User: One phenylalanine stands out on a loop of this target, a ZAD domain-containing protein from Aphidini aphids. How does the nanobody meet it?

Target: MPQRVMSDDMVVPINYLDLCRICLAEDHLSDILMFGETSIQWIKDIKTYFNVQLQFNDHKSTKLCRRCINKIESWRRDMRYAVNSQIIIDFFDRRVQSEMGINVEED

Starting nanobody: QVQLQESGGGLVQAGGSLRLSCAASGTLSSNRVDGWYRQAPGKEREFVAAILTDGRKIYADSVKGRFTISRDNAKNTVYLQMNSLKPEDTAVYYCAVINSSEDTGDLYMYWGQGTQVTVSS

Backbone model:
Amino acid sequence: MPQRVMSDDMVVPINYLDLCRICLAEDHLSDILMFGETSIQWIKDIKTYFNVQLQFNDHKSTKLCRRCINKIESWRRDMRYAVNSQIIIDFFDRRVQSEMGINVEED
Amino acid sequence: QVQLQESGGGLVQAGGSLRLSCAASGTLSSNRVDGWYRQAPGKEREFVAAILTDGRKIYADSVKGRFTISRDNAKNTVYLQMNSLKPEDTAVYYCAVINSSEDTGDLYMYWGQGTQVTVSS
Repeated sequence: MPQRVMSDDMVVPINYLDLCRICLAEDHLSDILMFGETSIQWIKDIKTYFNVQLQFNDHKSTKLCRRCINKIESWRRDMRYAVNSQIIIDFFDRRVQSEMGINVEED
Repeated sequence: QVQLQESGGGLVQAGGSLRLSCAASGTLSSNRVDGWYRQAPGKEREFVAAILTDGRKIYADSVKGRFTISRDNAKNTVYLQMNSLKPEDTAVYYCAVINSSEDTGDLYMYWGQGTQVTVSS
């Protein structure tokens, strides 16, 4: 637990706006508001993946560390992979249904 | 129906200063980010500066200490004061707003048409 010397031995980090919004890392931070046109999708993905809603007036960090960014990027790749797999599965399913005796005369 | 209009661009000698303005018209909630981006010929558009609703300011490393973003809420206008300009700052500068809709919370991004800044050596 980070501490500053006080008579009570309890401290609050002064620079909490300079911490990763997700894991409180202090280093290798990127501000997602610097991502230009992709900033909106990052806000949405952070909500979806971490269930954290960034707002522009919440007085909380808009920064993520490299590890948390990598988690979202990896999750995006996994989601694309899963979508593509469903397309292939549907193709297999249609072939199995056709081969299992759906007798379709050429109408 | 949000329109962003940049002004203040032009030709300036290295070491000089310019002040860009971005006036917003139409309905915008107070929950937003106002920012500046730039695009030099042959390069991708890059972030320059932003100011959040709560007053926080964000700067690209390349402009820290030279550029200052500010906002006049009464005029619904965002400014970029550019000092100690370098030829590398030559670009089209765009203002942009990320806004949260009050009705649905949906996020929208709006862009201005751009203003040219040319820094001669």

Advisor: That is the target's Phe56. The binder's Val33, Thr53, Ile98 and Leu107 rest against it, while Asn31, Thr53 and Asp54 hydrogen-bond to its backbone. Every structure and binding effect here is computed, not measured. Numbering runs sequentially along each chain, without an antibody scheme. Mutated residues are always the binder's, and the partners they touch are the target's.

User: Round one changes leucine 52 to methionine, arginine 56 to lysine and isoleucine 98 to valine. Leu52 touches Leu33, Arg56 meets Leu17 and Lys60's backbone, and Ile98 contacts Ile40 and Phe56. Would you expect this to destabilise the complex?

Advisor: Yes, it is likely much less stable, so the starting design remains the current lead. No reliable pose emerges. Shorter side chains at 56 and 98 may fall short of their partners.

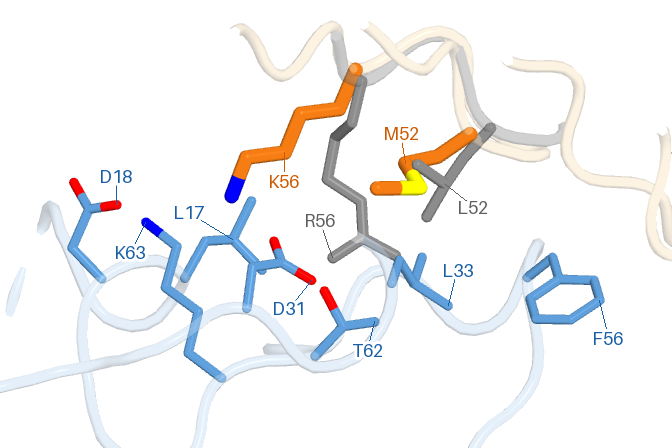
Arginine 56 to lysine and leucine 52 to methionine, overlaid on the earlier pose, with old side chains gray, new ones orange and target residues, including Leu17 and Leu33, blue. Dashes in these pictures mark polar contacts in a single prediction; the text counts only contacts that most of the models share.

User: Next come asparagine 31 to valine, leucine 52 to aspartate, arginine 56 to glutamate and leucine 107 to tyrosine. Asn31 bonds to Phe56's backbone, and Leu107 touches Ile40, Ile43 and Phe56. Does binding weaken or strengthen?

Advisor: It weakens sharply in the prediction, with no dependable pose. Placing aspartate against greasy Leu33 is one plausible cost.

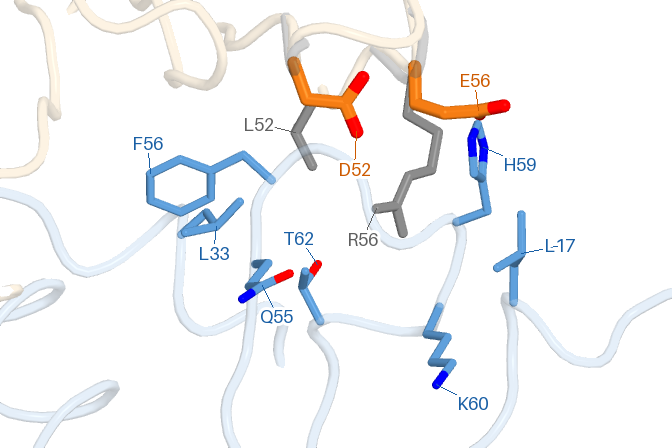
Arginine 56 to glutamate and leucine 52 to aspartate, overlaid near the target's Leu17, Leu33 and Lys60.

User: Take aspartate 54 to glutamate, arginine 56 to leucine, isoleucine 58 to leucine and tyrosine 59 to threonine. Asp54 bonds to the Phe56 and His59 backbones, Ile58 touches Asp31, Leu33 and Met34, and Tyr59 grazes Met34. State how the interaction changes.

Advisor: The predicted interaction is greatly diminished, and the binder's placement is uncertain. Leucine cannot supply arginine's side-chain hydrogen bond, which may contribute.

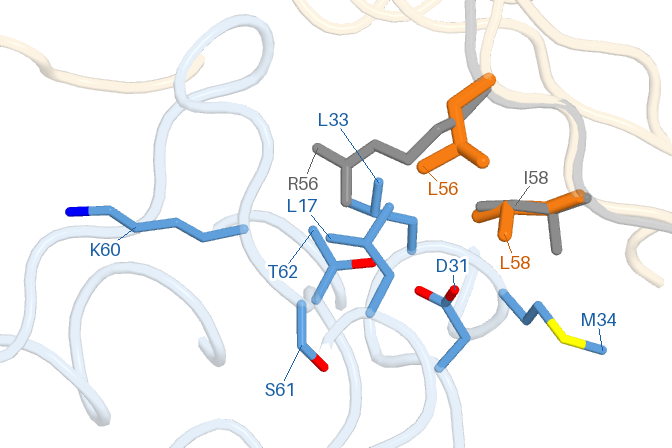
Arginine 56 to leucine and isoleucine 58 to leucine, overlaid near the target's Leu17, Leu33 and Met34.

User: Now leucine 52 to histidine, asparagine 99 to aspartate, serine 100 to leucine and leucine 107 to valine. Asn99 and Ser100 have no steady partners. True or false: binding changes very little.

Advisor: False; predicted binding improves greatly, and this becomes the current lead. Leu100 lies against Gln53, Gln55 and Phe56, His52 touches both Leu33 and Phe56, and Val107 trades Phe56 for Lys44. Asp99 stays unengaged. The binder's Gly105 and Trp111 gain hydrogen bonds to Lys47 and Glu37, though its Arg45 loses a salt bridge to Glu37. Extra burial of Phe56 probably helps, but no mutation is tested alone.

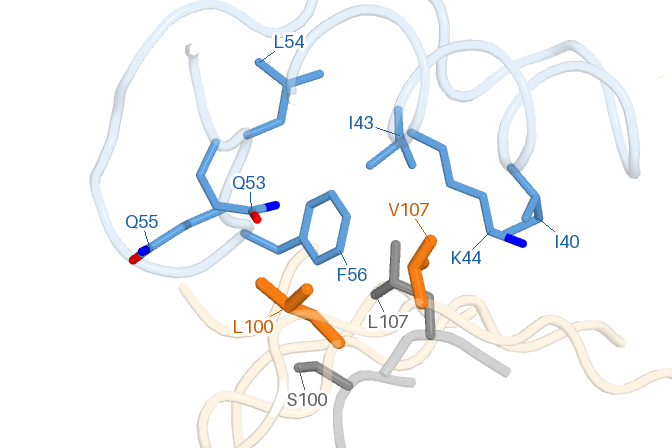
Leucine 107 to valine and serine 100 to leucine, beside the target's Ile40, Ile43, Gln55 and Phe56.

User: Consider valine 33 to alanine, isoleucine 58 to phenylalanine, isoleucine 98 to valine and glycine 105 to alanine. Val33 touches Phe56, and Gly105's backbone bonds to Lys47. Would you expect destabilisation?

Advisor: Yes, the complex is likely strongly destabilised. Ala33 and Val98 pick up Phe35, but Phe58 loses Leu33 and Ala105 loses Lys47. The binder's Tyr37 swaps its bonds to the Leu33 and Gly36 backbones for one to Phe35, suggesting that smaller side chains let the interface slip.

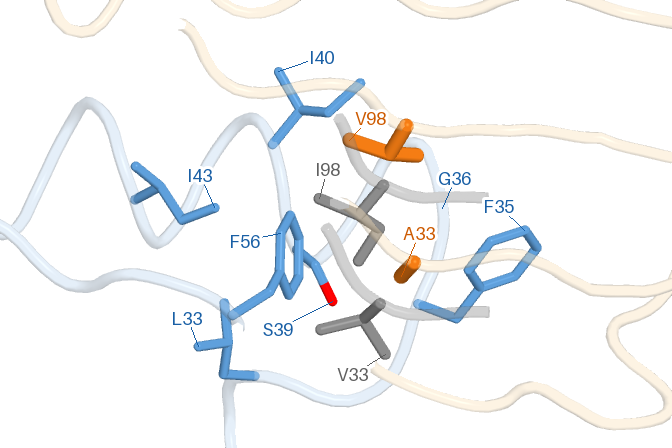
Isoleucine 98 to valine and valine 33 to alanine, beside the target's Phe35, Ile40 and Phe56.

User: Do arginine 32 to serine, valine 33 to glycine, aspartate 54 to arginine and leucine 100 to serine weaken or strengthen binding? All four old residues touch Phe56, Arg32 only faintly.

Advisor: Modelled binding weakens greatly, without a trustworthy pose. Glycine and serine at 33 and 100 probably leave the ring poorly covered.

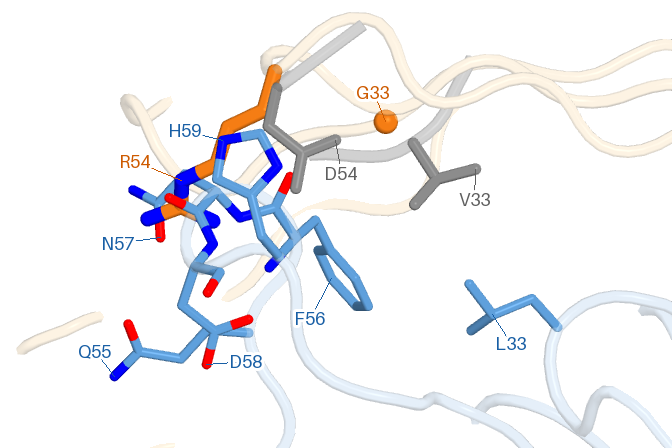
Aspartate 54 to arginine and valine 33 to glycine, overlaid near the target's Phe56, Asp58 and His59.

User: State the effect of valine 33 to serine, isoleucine 58 to leucine and leucine 100 to proline. Val33 and Leu100 flank Phe56, while Ile58 covers Leu33 and Met34.

Advisor: The computed interaction is much diminished, with no settled pose. Serine offers less nonpolar surface, and proline may distort the CDR3 loop.

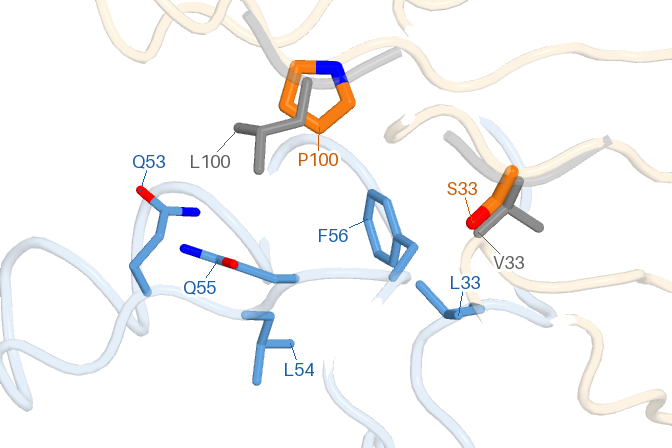
Leucine 100 to proline and valine 33 to serine, overlaid near the target's Gln55 and Phe56.

User: Next are arginine 56 to isoleucine, isoleucine 58 to phenylalanine and glycine 105 to arginine. In the current lead, Arg56 touches His59 and bonds to Lys60's backbone. True or false: binding barely changes.

Advisor: False; predicted binding deteriorates badly, and no clear pose forms. Isoleucine cannot make that bond, and arginine at 105 might repel Lys47.

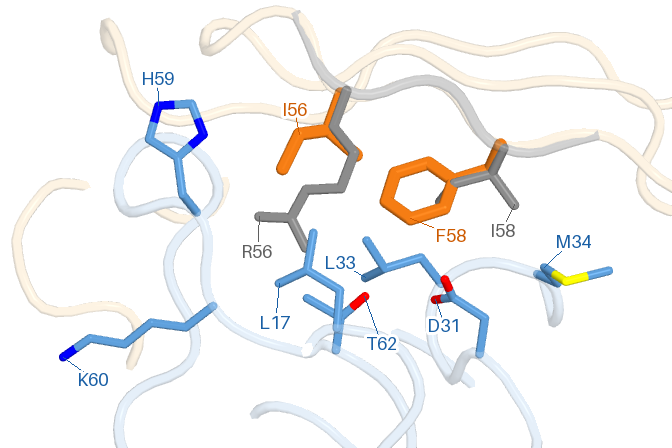
Arginine 56 to isoleucine and isoleucine 58 to phenylalanine, overlaid near the target's Leu33, Met34 and Lys60.

User: Try serine 30 to proline, arginine 32 to tyrosine, threonine 53 to serine and leucine 100 to lysine. Ser30 brushes Asn57, while Thr53 touches it and bonds to Phe56's backbone. Would you expect a less stable complex?

Advisor: Yes, likely far less stable, with the pose in doubt. Lysine may be a poor substitute for leucine beside Phe56's ring.

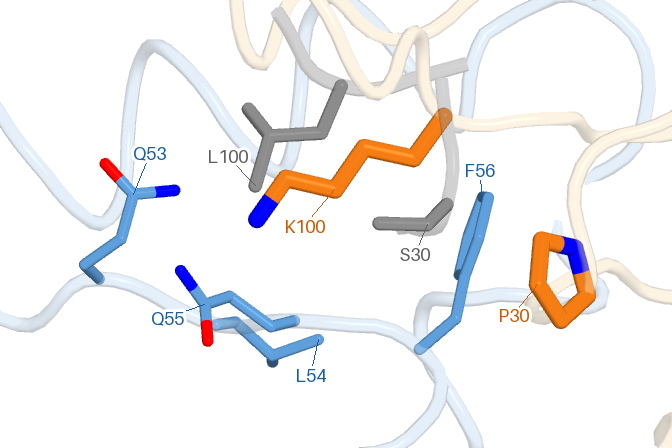
Leucine 100 to lysine and serine 30 to proline, with the target's Gln53, Gln55 and Phe56.

User: Then histidine 52 to alanine, threonine 53 to valine, aspartate 54 to leucine and methionine 109 to threonine. His52 touches Leu33 and Phe56; Met109 spans Gly36, Glu37 and Ile40. Weaker or stronger?

Advisor: Much weaker, as predicted binding goes. Ala52 and Thr109 make only glancing contact. Val53 and Leu54 still touch Asn57 but lose their backbone bonds to Phe56. Those bonds involve no side-chain atoms, so the CDR2 loop has probably shifted.

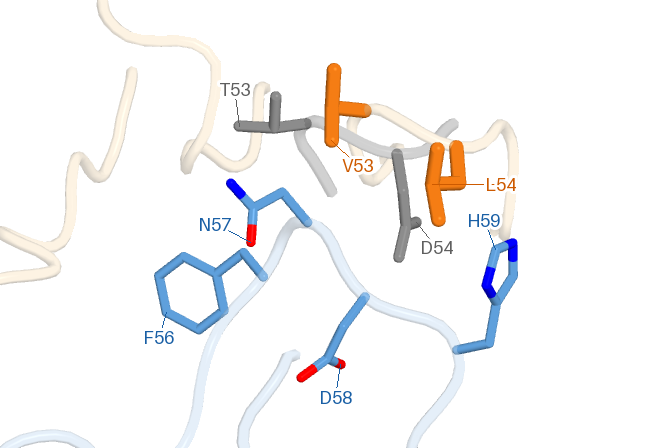
Aspartate 54 to leucine and threonine 53 to valine, beside the target's Phe56, Asn57 and His59.

User: State how aspartate 54 to serine, isoleucine 58 to valine, isoleucine 98 to leucine and threonine 104 to valine alter the interaction. Thr104 only skims Lys47; the others hold Phe56 or Leu33.

Advisor: It is predicted to be greatly diminished. Without a credible pose, the contacts cannot say why.

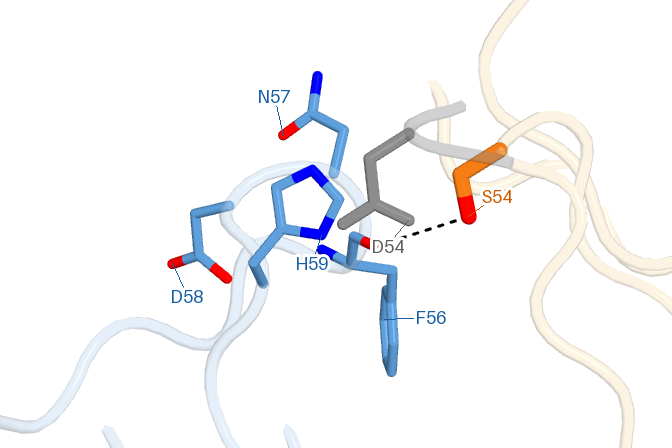
Aspartate 54 to serine, beside the target's Phe56, Asn57, Asp58 and His59.

User: Now arginine 32 to leucine, arginine 56 to glycine and isoleucine 58 to tyrosine, at positions facing Phe56, Lys60 and Met34 respectively. True or false: binding hardly moves.

Advisor: False; modelled binding deteriorates steeply, and the pose is unresolved. Glycine removes arginine's reach, and tyrosine may crowd Leu33 and Met34.

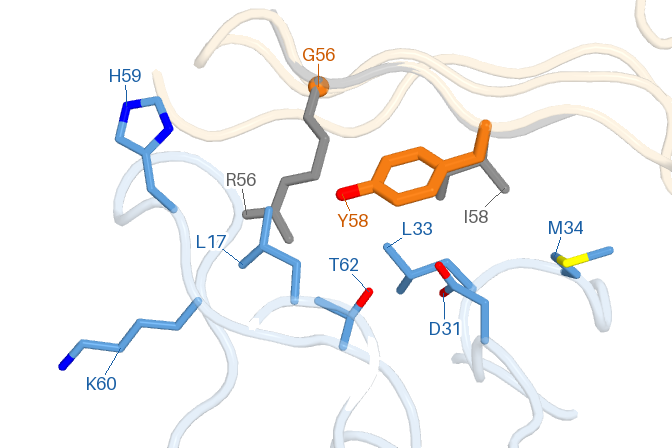
Isoleucine 58 to tyrosine and arginine 56 to glycine, overlaid near the target's Leu33, Met34 and Lys60.

User: Would you expect histidine 52 to tryptophan, arginine 56 to leucine and valine 107 to leucine to destabilise the complex? His52 lies between Leu33 and Phe56, and Val107 touches Ile40, Ile43 and Lys44.

Advisor: Yes, probably severely, with no convincing pose. Tryptophan may be too bulky there, and arginine's hydrogen-bonding group is gone again.

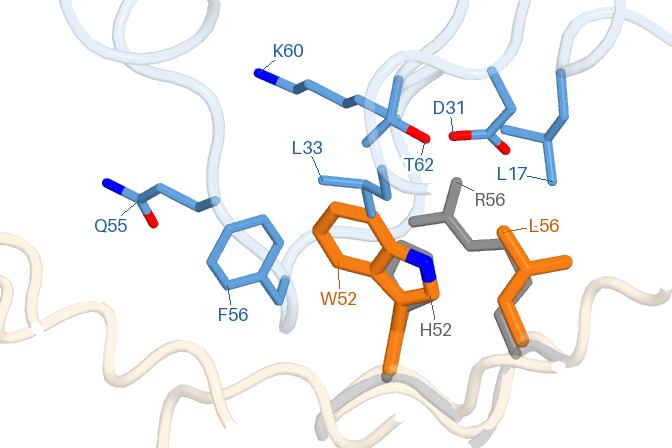
Arginine 56 to leucine and histidine 52 to tryptophan, overlaid near the target's Leu33, Phe56 and Lys60.

User: Take threonine 53 to isoleucine, leucine 100 to tyrosine, glutamate 102 to aspartate and glycine 105 to leucine. Glu102 has no steady partner; the others engage Phe56 or Lys47. Does binding weaken or strengthen?

Advisor: Predicted binding weakens greatly. Tyr100 bonds to Leu54's backbone and Leu105 reaches Gln53 and Gln55, but the Lys47 bond disappears, as do the backbone bonds from 53 and 54 to Phe56. The new contacts apparently cannot replace them.

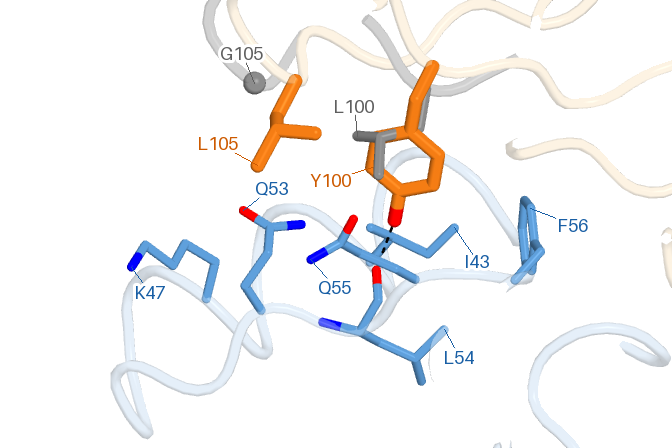
Leucine 100 to tyrosine and glycine 105 to leucine, beside the target's Lys47, Leu54 and Phe56.

User: State the effect of threonine 53 to valine, aspartate 54 to histidine, glutamate 102 to lysine and tyrosine 108 to phenylalanine. Thr53 and Asp54 pair with Phe56's backbone, and Tyr108 grazes Ile40.

Advisor: The computed interaction is heavily diminished. Lys102 and Phe108 hardly engage, while Val53 and His54 lose that pairing, again suggesting a displaced loop.

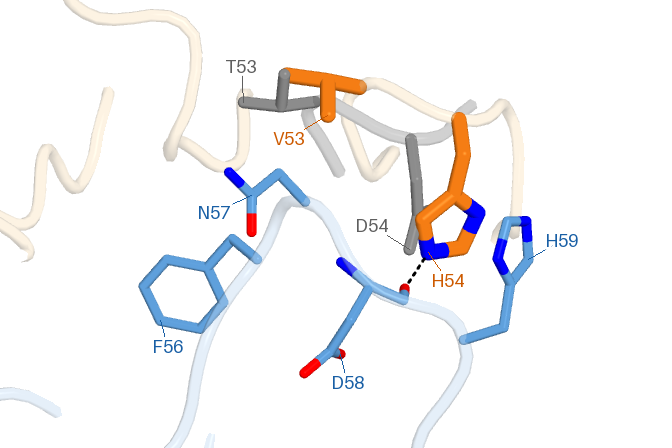
Aspartate 54 to histidine and threonine 53 to valine, beside the target's Phe56, Asn57 and His59.

User: Next come aspartate 34 to asparagine, histidine 52 to leucine and aspartate 54 to glutamate. Asp34 has no steady partner, His52 touches Leu33 and Phe56, and Asp54 sits near the target's Asp58. True or false: binding changes little.

Advisor: False; predicted binding improves, making this the current lead. Leu52 keeps both partners, Asn34 stays unengaged, and the binder's Thr104 gains a backbone bond to Lys47. Glu54 preserves the backbone bonds without the close approach to Asp58, possibly easing repulsion. Glutamate also appeared in round three's much poorer variant, so accompanying mutations matter.

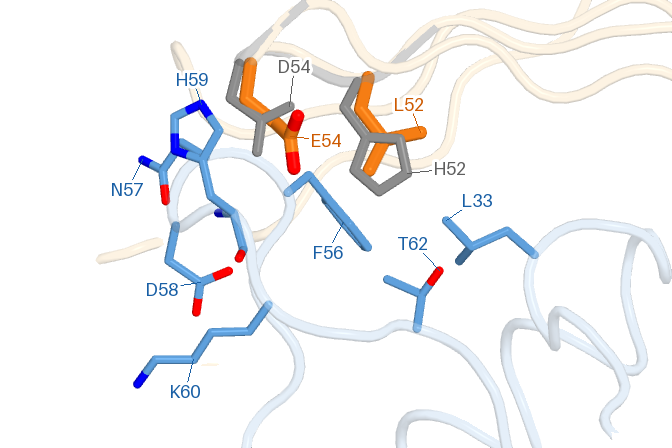
Aspartate 54 to glutamate and histidine 52 to leucine, beside the target's Leu33, Phe56 and Asp58.

User: Consider isoleucine 58 to histidine, isoleucine 98 to leucine, valine 107 to leucine and methionine 109 to leucine. Ile58 covers Leu33 and Met34; the others all touch Ile40. Would you expect destabilisation?

Advisor: Yes, the complex is likely much destabilised. His58 exchanges its nonpolar contacts for a hydrogen bond to Asp31. The leucines retain Ile40, yet the binder's Thr53 and Glu54 lose their backbone bonds to Phe56. Altered packing may tilt the binder.

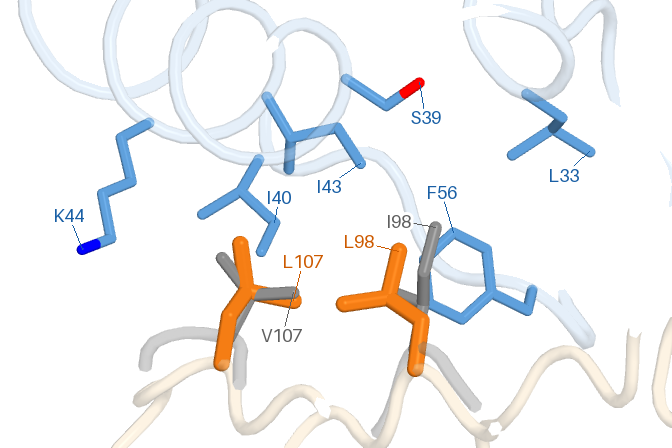
Valine 107 to leucine and isoleucine 98 to leucine, beside the target's Ile40, Ile43 and Phe56.

User: Do asparagine 34 to aspartate, threonine 53 to serine, isoleucine 58 to phenylalanine and methionine 109 to leucine weaken or strengthen binding? Asn34 has no steady partner; the others touch Asn57, Met34 and Ile40 respectively.

Advisor: Predicted binding weakens greatly, leaving no reliable pose. Phenylalanine may fit poorly at 58, though the cause cannot be isolated.

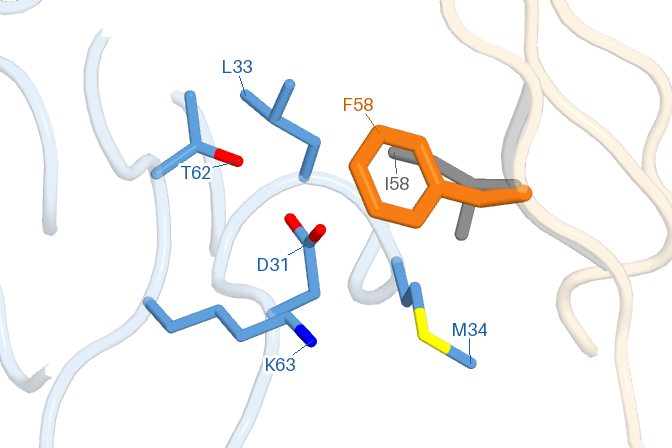
Isoleucine 58 to phenylalanine, overlaid near the target's Asp31, Leu33 and Met34.

User: Which design comes out best?

Advisor: The one from round sixteen, which has a confidently modelled interface and is predicted to bind far better than the start. It carries aspartate 34 to asparagine, aspartate 54 to glutamate, asparagine 99 to aspartate, serine 100 to leucine and leucine 107 to valine.

Final nanobody: QVQLQESGGGLVQAGGSLRLSCAASGTLSSNRVNGWYRQAPGKEREFVAAILTEGRKIYADSVKGRFTISRDNAKNTVYLQMNSLKPEDTAVYYCAVIDLSEDTGDVYMYWGQGTQVTVSS

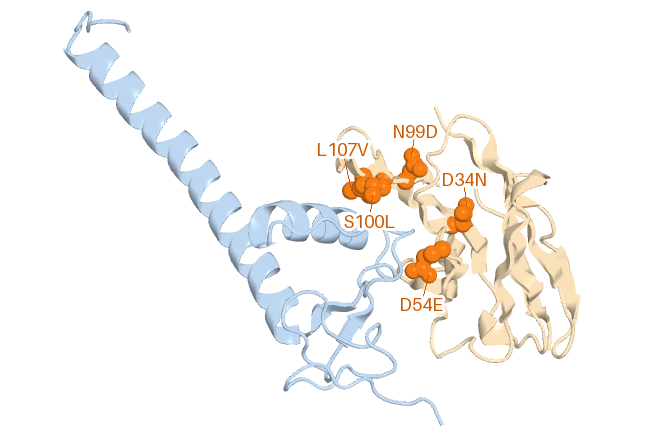
The whole final complex, with the target pale blue, the binder pale orange and side chains that differ from the start as orange spheres.

User: What does this target want from a binder?

Advisor: The predictions favor surrounding the target's Phe56 with medium-sized nonpolar side chains: the binder's Val33, Leu52, Ile98 and Leu100. They also favor backbone pairing with Phe56 through Thr53 and an acidic residue at 54, with the binder's Arg56 reaching Lys60's backbone. The binder's Ile58 and Phe47 cover Met34, its Tyr37 bonds to the Leu33 and Gly36 backbones, and its Val107 and Met109 rest on the helix bearing Ile40.

The predictions disfavor shrinking Val33, replacing Thr53, Arg56, Ile58 or Ile98, and adding a side chain at Gly105. Because those mutations always come in groups, each warning is an inference. Above all, the predictions favor preserving the backbone pairing over collecting new contacts at its expense.